Changing a minibinder against a Streptomyces DUF4232 protein

The surface covered by this binder ran along a beta strand near the start of its target, a DUF4232 domain-containing protein from Streptomyces. It also took in a neighbouring hydrophobic patch, a loop bearing proline and asparagine, and charged residues at the start of a helix. Nothing was measured in a laboratory: the structures and the effect of each change were all computed.

The target sequence was: MLLTATNTGSVPCNAYGAPYLRWDDGQAATTFLEASKPQAVLTLAPGESAYAGIMYQSADGSGSEGHTARALGVLFGNRAGDGSTGPSVRLTLPNGGVHTDSSAWVTYWQSRSEDALAW

The starting binder, 82 residues long, was: QNMKEKFVIEIERLESGLFIIYLYSPQKNYEEWKNGIRPRVALKPYKTKEEAIKSAIRDLKSQGIEDYELFVEFRGKLEKIR

Predicted complex (target, then binder):
Amino acid sequence: MLLTATNTGSVPCNAYGAPYLRWDDGQAATTFLEASKPQAVLTLAPGESAYAGIMYQSADGSGSEGHTARALGVLFGNRAGDGSTGPSVRLTLPNGGVHTDSSAWVTYWQSRSEDALAW
Amino acid sequence: QNMKEKFVIEIERLESGLFIIYLYSPQKNYEEWKNGIRPRVALKPYKTKEEAIKSAIRDLKSQGIEDYELFVEFRGKLEKIR
């Protein structure tokens, strides 16, 4: 699954770290895939996008406590990693949702969609 | 009053030649992205634009949404298809 975030404003902005994801009304943020961490912070000019790859269940079968999630909450982290740069945005998941469990993960923000989908 | 909901299929072609789509309603999602960052999610790539469009129509039907206007946005061009 691909998460795309586009700067629709008129000034450059930064995509820090990885997106904080919550499935439906879940309390815990989805695990970050540390191997995907980029060398530098992504700066988005107006109209540019950052990309994150999302695995809602790991292929290795390690997950537990699964459910069908219908919504995805996305929170954009600040530079310090201790808060957010704005409110959480709630997205409706396609096809009536996805089955997610504790093995779910999300990449750090990438500058190219193919890099986000490589995992 | 017969005010139809509008949906847009935003299509992007990847370097691989496959297509990803984002299905959204401009009337609803406009509020979610007005803060200068527009997030959206694509489930999987499709081999053709036609396959991607059919998938979006099936998704709307599965949600019980049958009375709507549908647009396709591809490479900066917006076209009404329903």

The binder's third strand paired with the target strand, with binder Arg38, Arg40 and Ala42 making backbone hydrogen bonds to target Thr6, Thr4 and Leu2, respectively. Each mutant was made from the working design, meaning the best design so far, and its changes were carried forward only if the prediction improved.

The first mutant combined P45V and D59N. Binder Pro45, in a loop, had no steady contact with the target, while Asp59, in the second helix, lay against target Asn95 and hydrogen-bonded to its backbone. Following these changes, the binder was predicted to bind far more weakly. It could not be placed reliably on the target, and this mutant alone could not show which change was responsible.

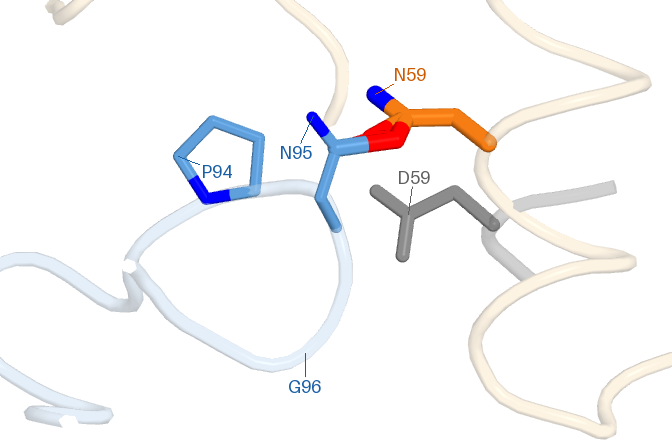
The D59N change near target Pro94, Asn95 and Gly96, with the old side chain gray, the new one orange and target residues blue. Dashes in these pictures mark polar contacts in a single prediction; only those that persist from model to model count as bonds in the text.

The next mutant carried D59N alone, altering the same contact with target Asn95. Predicted affinity worsened, again without a dependable bound structure. Asparagine is about the size of aspartate but uncharged, so it may have been a poorer partner for a backbone NH. The larger loss in the double mutant suggested that P45V had added a cost of its own.

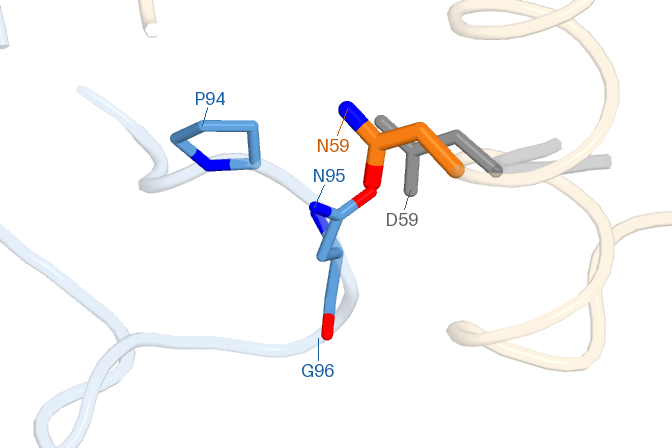
The D59N change beside target Pro94, Asn95 and Gly96.

L14F changed a leucine in the binder's first strand that grazed target Ser113, Glu114 and Leu117. Against the working design, computed binding was far worse. No clear binding arrangement emerged, but one possibility was that the larger, rigid ring did not fit the space leucine had occupied.

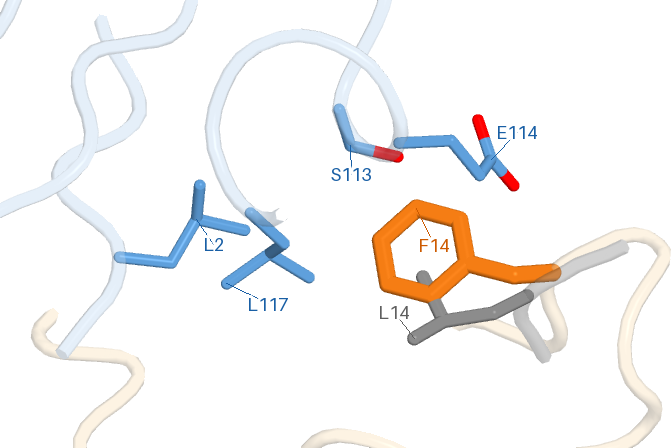
L14F overlaid on the working design's pose, near target Leu2, Ser113, Glu114 and Leu117.

G36N and R40P came together. Binder Gly36, in a loop, made backbone hydrogen bonds with target Thr8 and Gly9, while Arg40 paired with target Thr4 and hydrogen-bonded to Thr6. This mutant was expected to lose a great deal of affinity, and its position on the target was uncertain. Either change could have hurt, since proline lacks the backbone NH used in strand pairing and glycine allows turns that other residues find difficult.

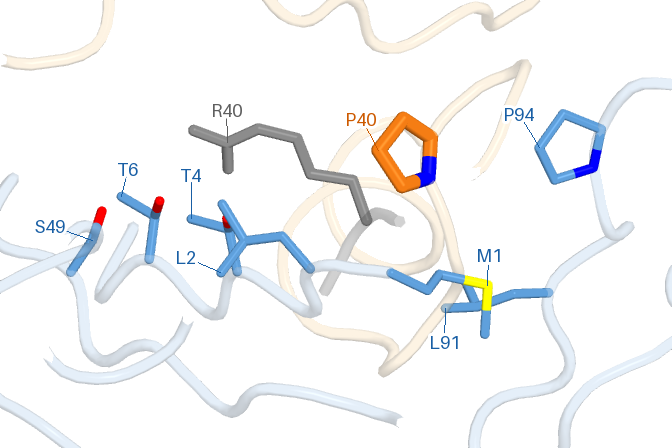
R40P overlaid on the working design's pose, near target Leu2, Thr4 and Thr6.

Next came I20P with N35G. Ile20, in the binder's second strand, brushed target Leu2, and Asn35, in its first helix, had no lasting target contact. Relative to the working design, predicted affinity was lowered, with no trustworthy placement. Proline in a strand and glycine in a helix can each destabilize a fold, so the harm may have been internal.

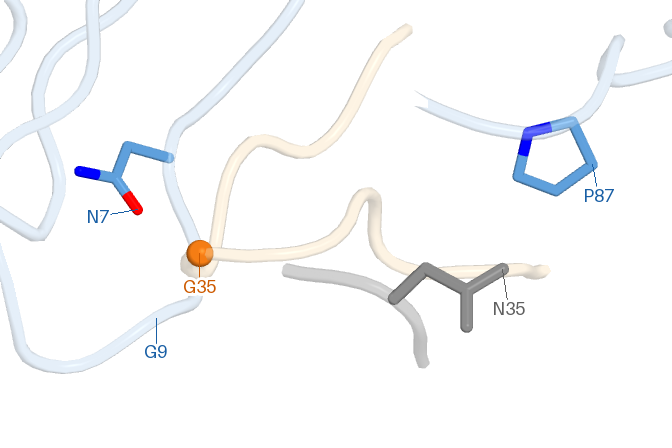
N35G overlaid on the working design's pose, near target Asn7, Gly9 and Pro87.

E15A and L43M altered two binder loop residues. Glu15 formed a salt bridge with target Arg112 while lying near the like-charged Glu114, and Leu43 rested on target Pro94 and Asn95. The modelled hold on the target became looser. Ala15 kept the packing and backbone hydrogen bond to target Glu114 but lost the salt bridge. Met43 paired its backbone with target Met1 and touched Met1, Tyr56, Pro94 and Val98. The lost charge pair may have outweighed these new contacts, although neither change was tested alone.

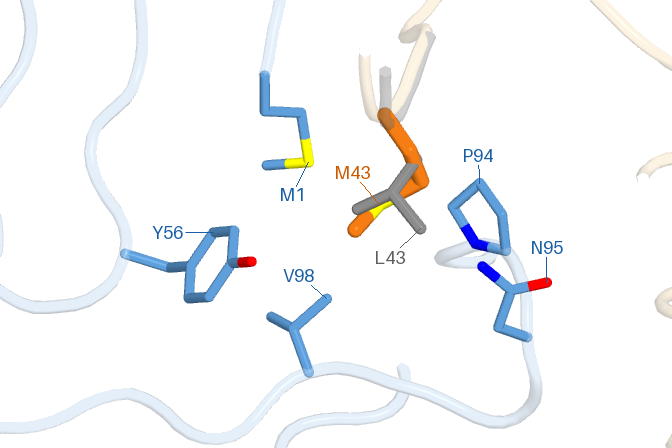
L43M among target Met1, Tyr56, Pro94, Asn95 and Val98.

L14I returned to the binder leucine that lightly touched the target helix. With this change, the binder was predicted to bind much more weakly, and no reliable complex was obtained. Isoleucine matches leucine in size but branches closer to the backbone. Together with L14F, this suggested that the position depended on shape as well as hydrophobicity.

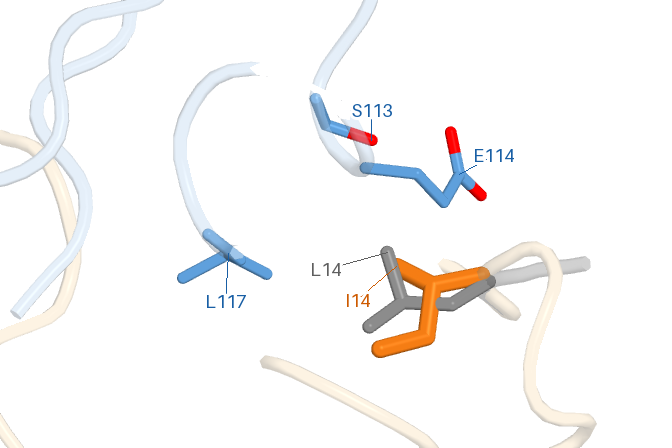
L14I overlaid on the working design's pose, beside target Ser113, Glu114 and Leu117.

I21Y and Q27D changed residues in the binder's second strand and first helix, neither of which consistently reached the target. Predicted affinity improved, and both changes entered the working design. Tyr21 grazed target Pro94 and Asn95, Asp27 made no steady contact, and binder Ser62 now settled against target Asn95. The gain may have come from a closer fit around that target loop, but it could not be assigned to either change.

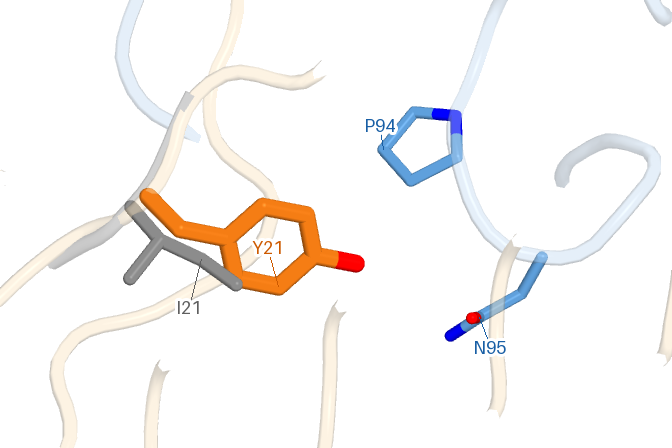
I21Y beside target Pro94 and Asn95.

I37K replaced an isoleucine in the binder's third strand that leaned on target Phe76. Compared with the new working design, computed binding was much worse, and the binder had no well-defined position. A charged lysine was probably a poor match for the hydrophobic patch, where it would have had to shed water.

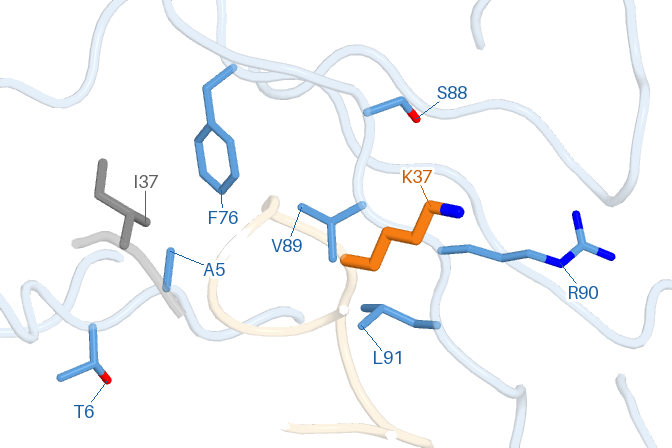
I37K overlaid on the working design's pose, near target Ala5, Phe76, Val89 and Leu91.

E15D and V41T altered the binder glutamate paired with target Arg112 and a third-strand valine nestled against target Met1 and Leu91. The mutant was expected to lose affinity heavily, and its contacts could not be read with confidence. The shorter aspartate might have fallen short of the arginine, or threonine might have put a hydroxyl into nonpolar surroundings.

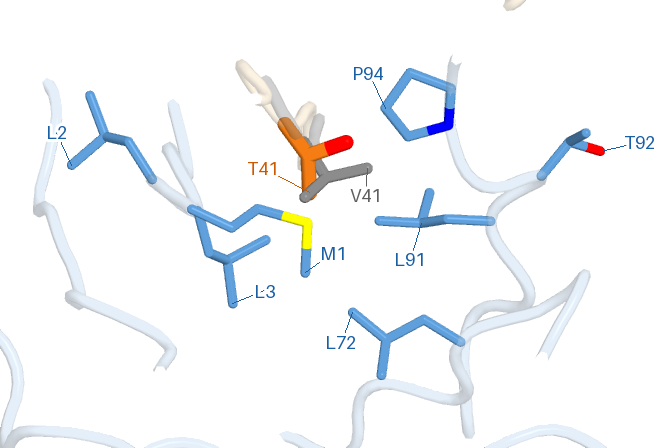
V41T near target Met1, Leu3, Leu72 and Leu91.

Another mutant joined Y22E to P39M. Tyr22, in the binder's second strand, touched and hydrogen-bonded to target Thr4, while Pro39, in the third, sat on target Phe76, Val89 and Leu91. Predicted affinity was sharply lowered. Glu22 scarcely reached target Thr4, whereas Met39 kept the proline's partners and added target Ala5 and Val74. Elsewhere, binder Arg38, Arg40 and Ser62 lost contacts with target Thr8, Thr6 and Asn95, respectively. Losing the tyrosine, crowding the strand with methionine, or both could have explained the drop.

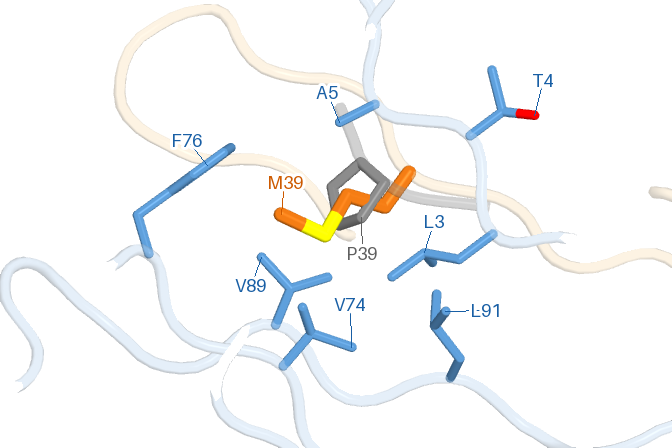
P39M among target Ala5, Val74, Phe76, Val89 and Leu91.

S62N changed the serine in the binder's second helix that lay against target Asn95. The modelled hold on the target became tighter, and the change was carried forward. Asn62 kept that packing and added a hydrogen bond to target Asn95. Its longer side chain, with an amide able to both donate and accept, probably reached a partner that serine could not.

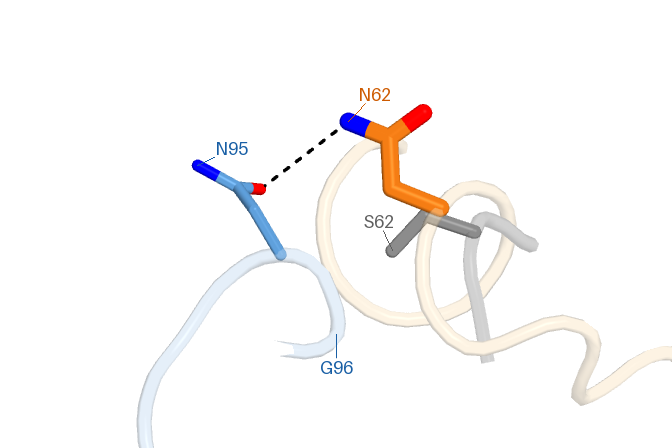
S62N beside target Asn95 and Gly96.

S16Q was paired with P39D. Binder Ser16, in a loop, had a backbone hydrogen bond to target Glu114, and Pro39 covered target Phe76, Val89 and Leu91. After these changes, binding was predicted to be far weaker, with no convincing bound arrangement. Burying a negative charge on hydrophobic residues was a plausible cause, though S16Q could also have contributed.

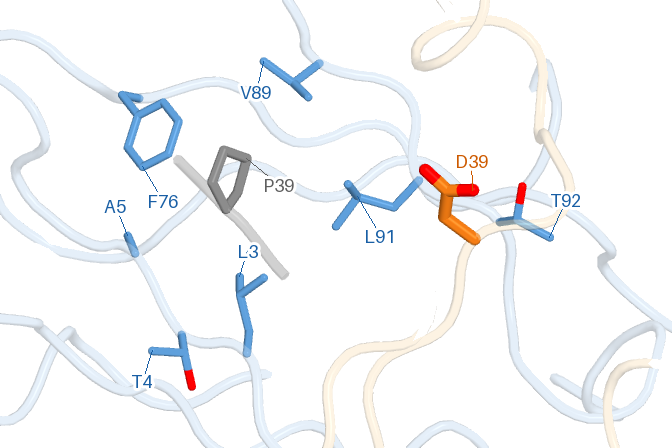
P39D overlaid on the working design's pose, near target Phe76, Val89 and Leu91.

I20V and A56G each shortened a binder side chain. Ile20 just reached target Leu2, and Ala56, in the second helix, had no regular target contact. Predicted affinity improved, so both joined the working design. Val20 still only brushed target Leu2, and Gly56 gained no contact. However, binder Leu14 now pressed against target Leu2 and Ser113, and binder Pro45 against target Leu117. The changed residues' own contacts did not explain the gain, which may have reflected a small shift in the binder.

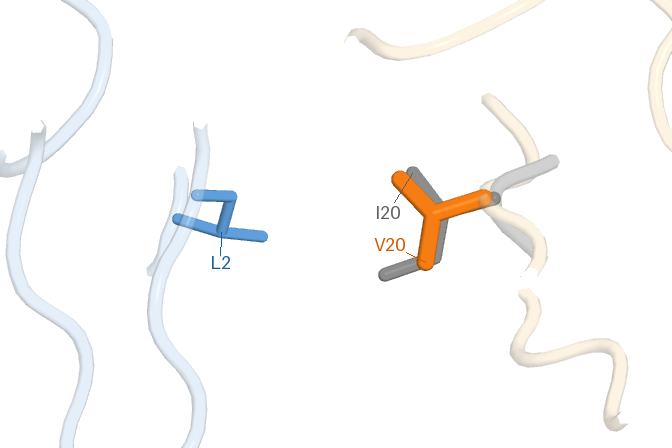
I20V beside target Leu2.

R40F replaced the binder arginine that paired with target Thr4 and hydrogen-bonded to Thr6. Set against the working design, computed binding was far worse. Phe40 preserved the backbone pairing but lost the bond to target Thr6. This suggested that the side chain mattered too, since a phenyl ring cannot replace arginine as a hydrogen-bond donor.

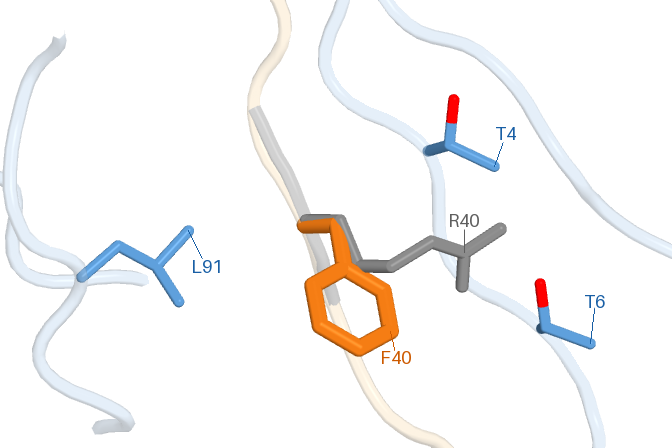
R40F near target Thr4, Thr6 and Leu91.

G36S and R40S revisited the binder glycine bonded to target Thr8 and Gly9 and the arginine bonded to target Thr4 and Thr6. This mutant was expected to lose much of its affinity, and it could not be placed with confidence. Serine may have strained the loop at position 36, been too short to reach target Thr6 from position 40, or both.

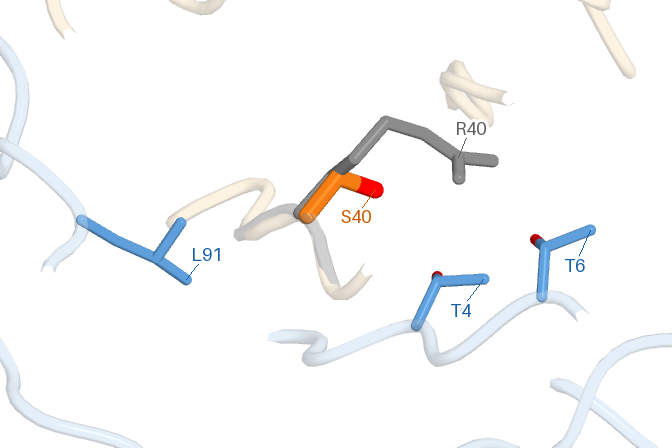
R40S near target Thr4, Thr6 and Leu91.

P39E and R40L changed neighbours in the binder's third strand, the proline on the hydrophobic patch and the arginine beside the target threonines. Relative to the working design, predicted affinity was greatly lowered, leaving no dependable structure to inspect. A charge facing nonpolar residues and a side chain unable to hydrogen-bond were both plausible causes, consistent with the earlier mutants at these positions.

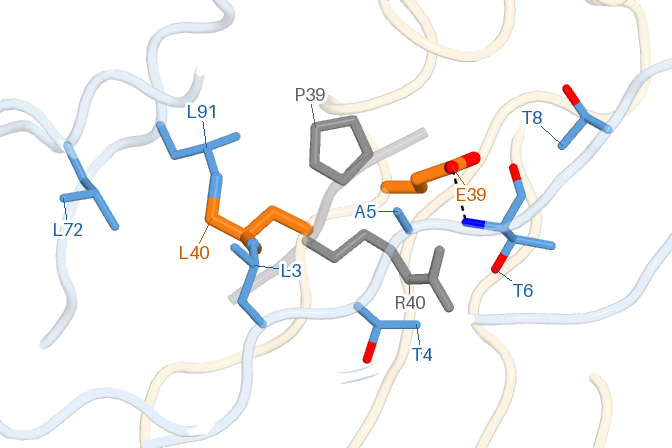
R40L and P39E near target Thr4, Ala5, Thr6 and Leu91.

E31N removed a charge from the binder's first helix, at a residue with no persistent target contact. The modelled hold was neither appreciably tighter nor looser, and the change was not kept. Asn31 also made no steady contact, which probably explained the indifference.

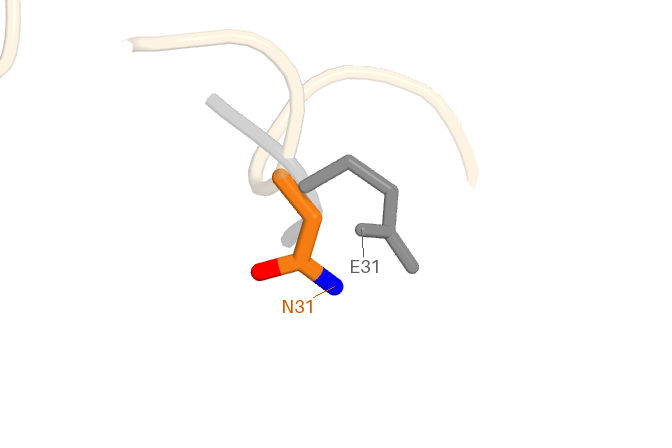
E31N, with no target residue close enough to be drawn.

I37L changed the third-strand isoleucine, which by then rested on target Ala5 and Phe76. Following this change, the binder was predicted to bind about as strongly as before, so Ile37 stayed. Leu37 touched target Asn7, Cys13 and Phe76, while binder Gly36 lost its backbone bond to target Gly9. Unlike lysine, leucine apparently supplied enough hydrophobic contact to stand in for isoleucine.

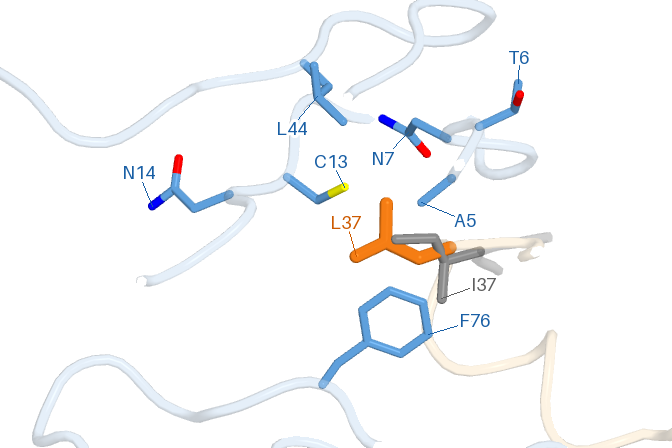
I37L near target Ala5, Asn7, Cys13 and Phe76.

The best design overall carried I20V, I21Y, Q27D, A56G and S62N. It was predicted to bind far better than the starting binder, with a confidently modelled interface.

Its sequence was: QNMKEKFVIEIERLESGLFVYYLYSPDKNYEEWKNGIRPRVALKPYKTKEEAIKSGIRDLKNQGIEDYELFVEFRGKLEKIR

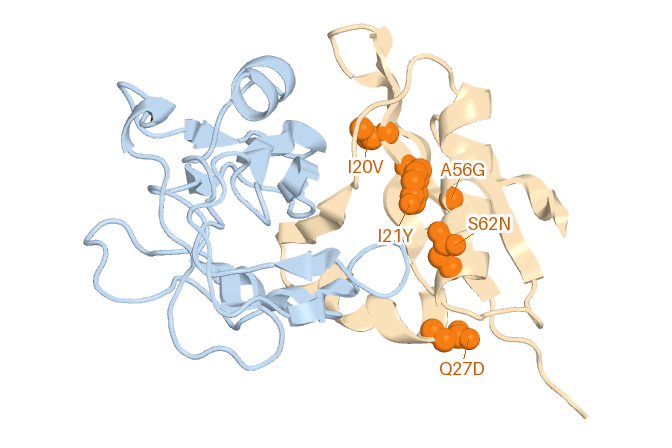
The whole final complex, with the target pale blue, the binder pale orange and side chains that differ from the start shown as orange spheres.

Against this target, the predictions favored a binder strand paired through Arg38, Arg40 and Ala42, preceded by Gly36 bonding to target Thr8 and Gly9. They favored nonpolar side chains over the hydrophobic patch: isoleucine or leucine at binder position 37, proline at 39 and valine at 41. Target Thr4 and Thr6 were best met by hydrogen-bonding partners, binder Tyr22 and Arg40. At the flanks, the preferred design placed Leu14 against target Leu2 and Ser113, Glu15 beside target Arg112, and Asp59 and Asn62 in hydrogen bonds with target Asn95, with S62N the only gain traced to a single change.

The clearest things for a design to avoid, by these predictions, were lysine at binder position 37, phenylalanine at 40, phenylalanine or isoleucine at 14, and asparagine at 59. Evidence from paired changes was less certain, but it argued against new prolines in the strands, charged or polar residues at 39 and 41, and replacing binder Glu15, Tyr22, Gly36 or Pro45.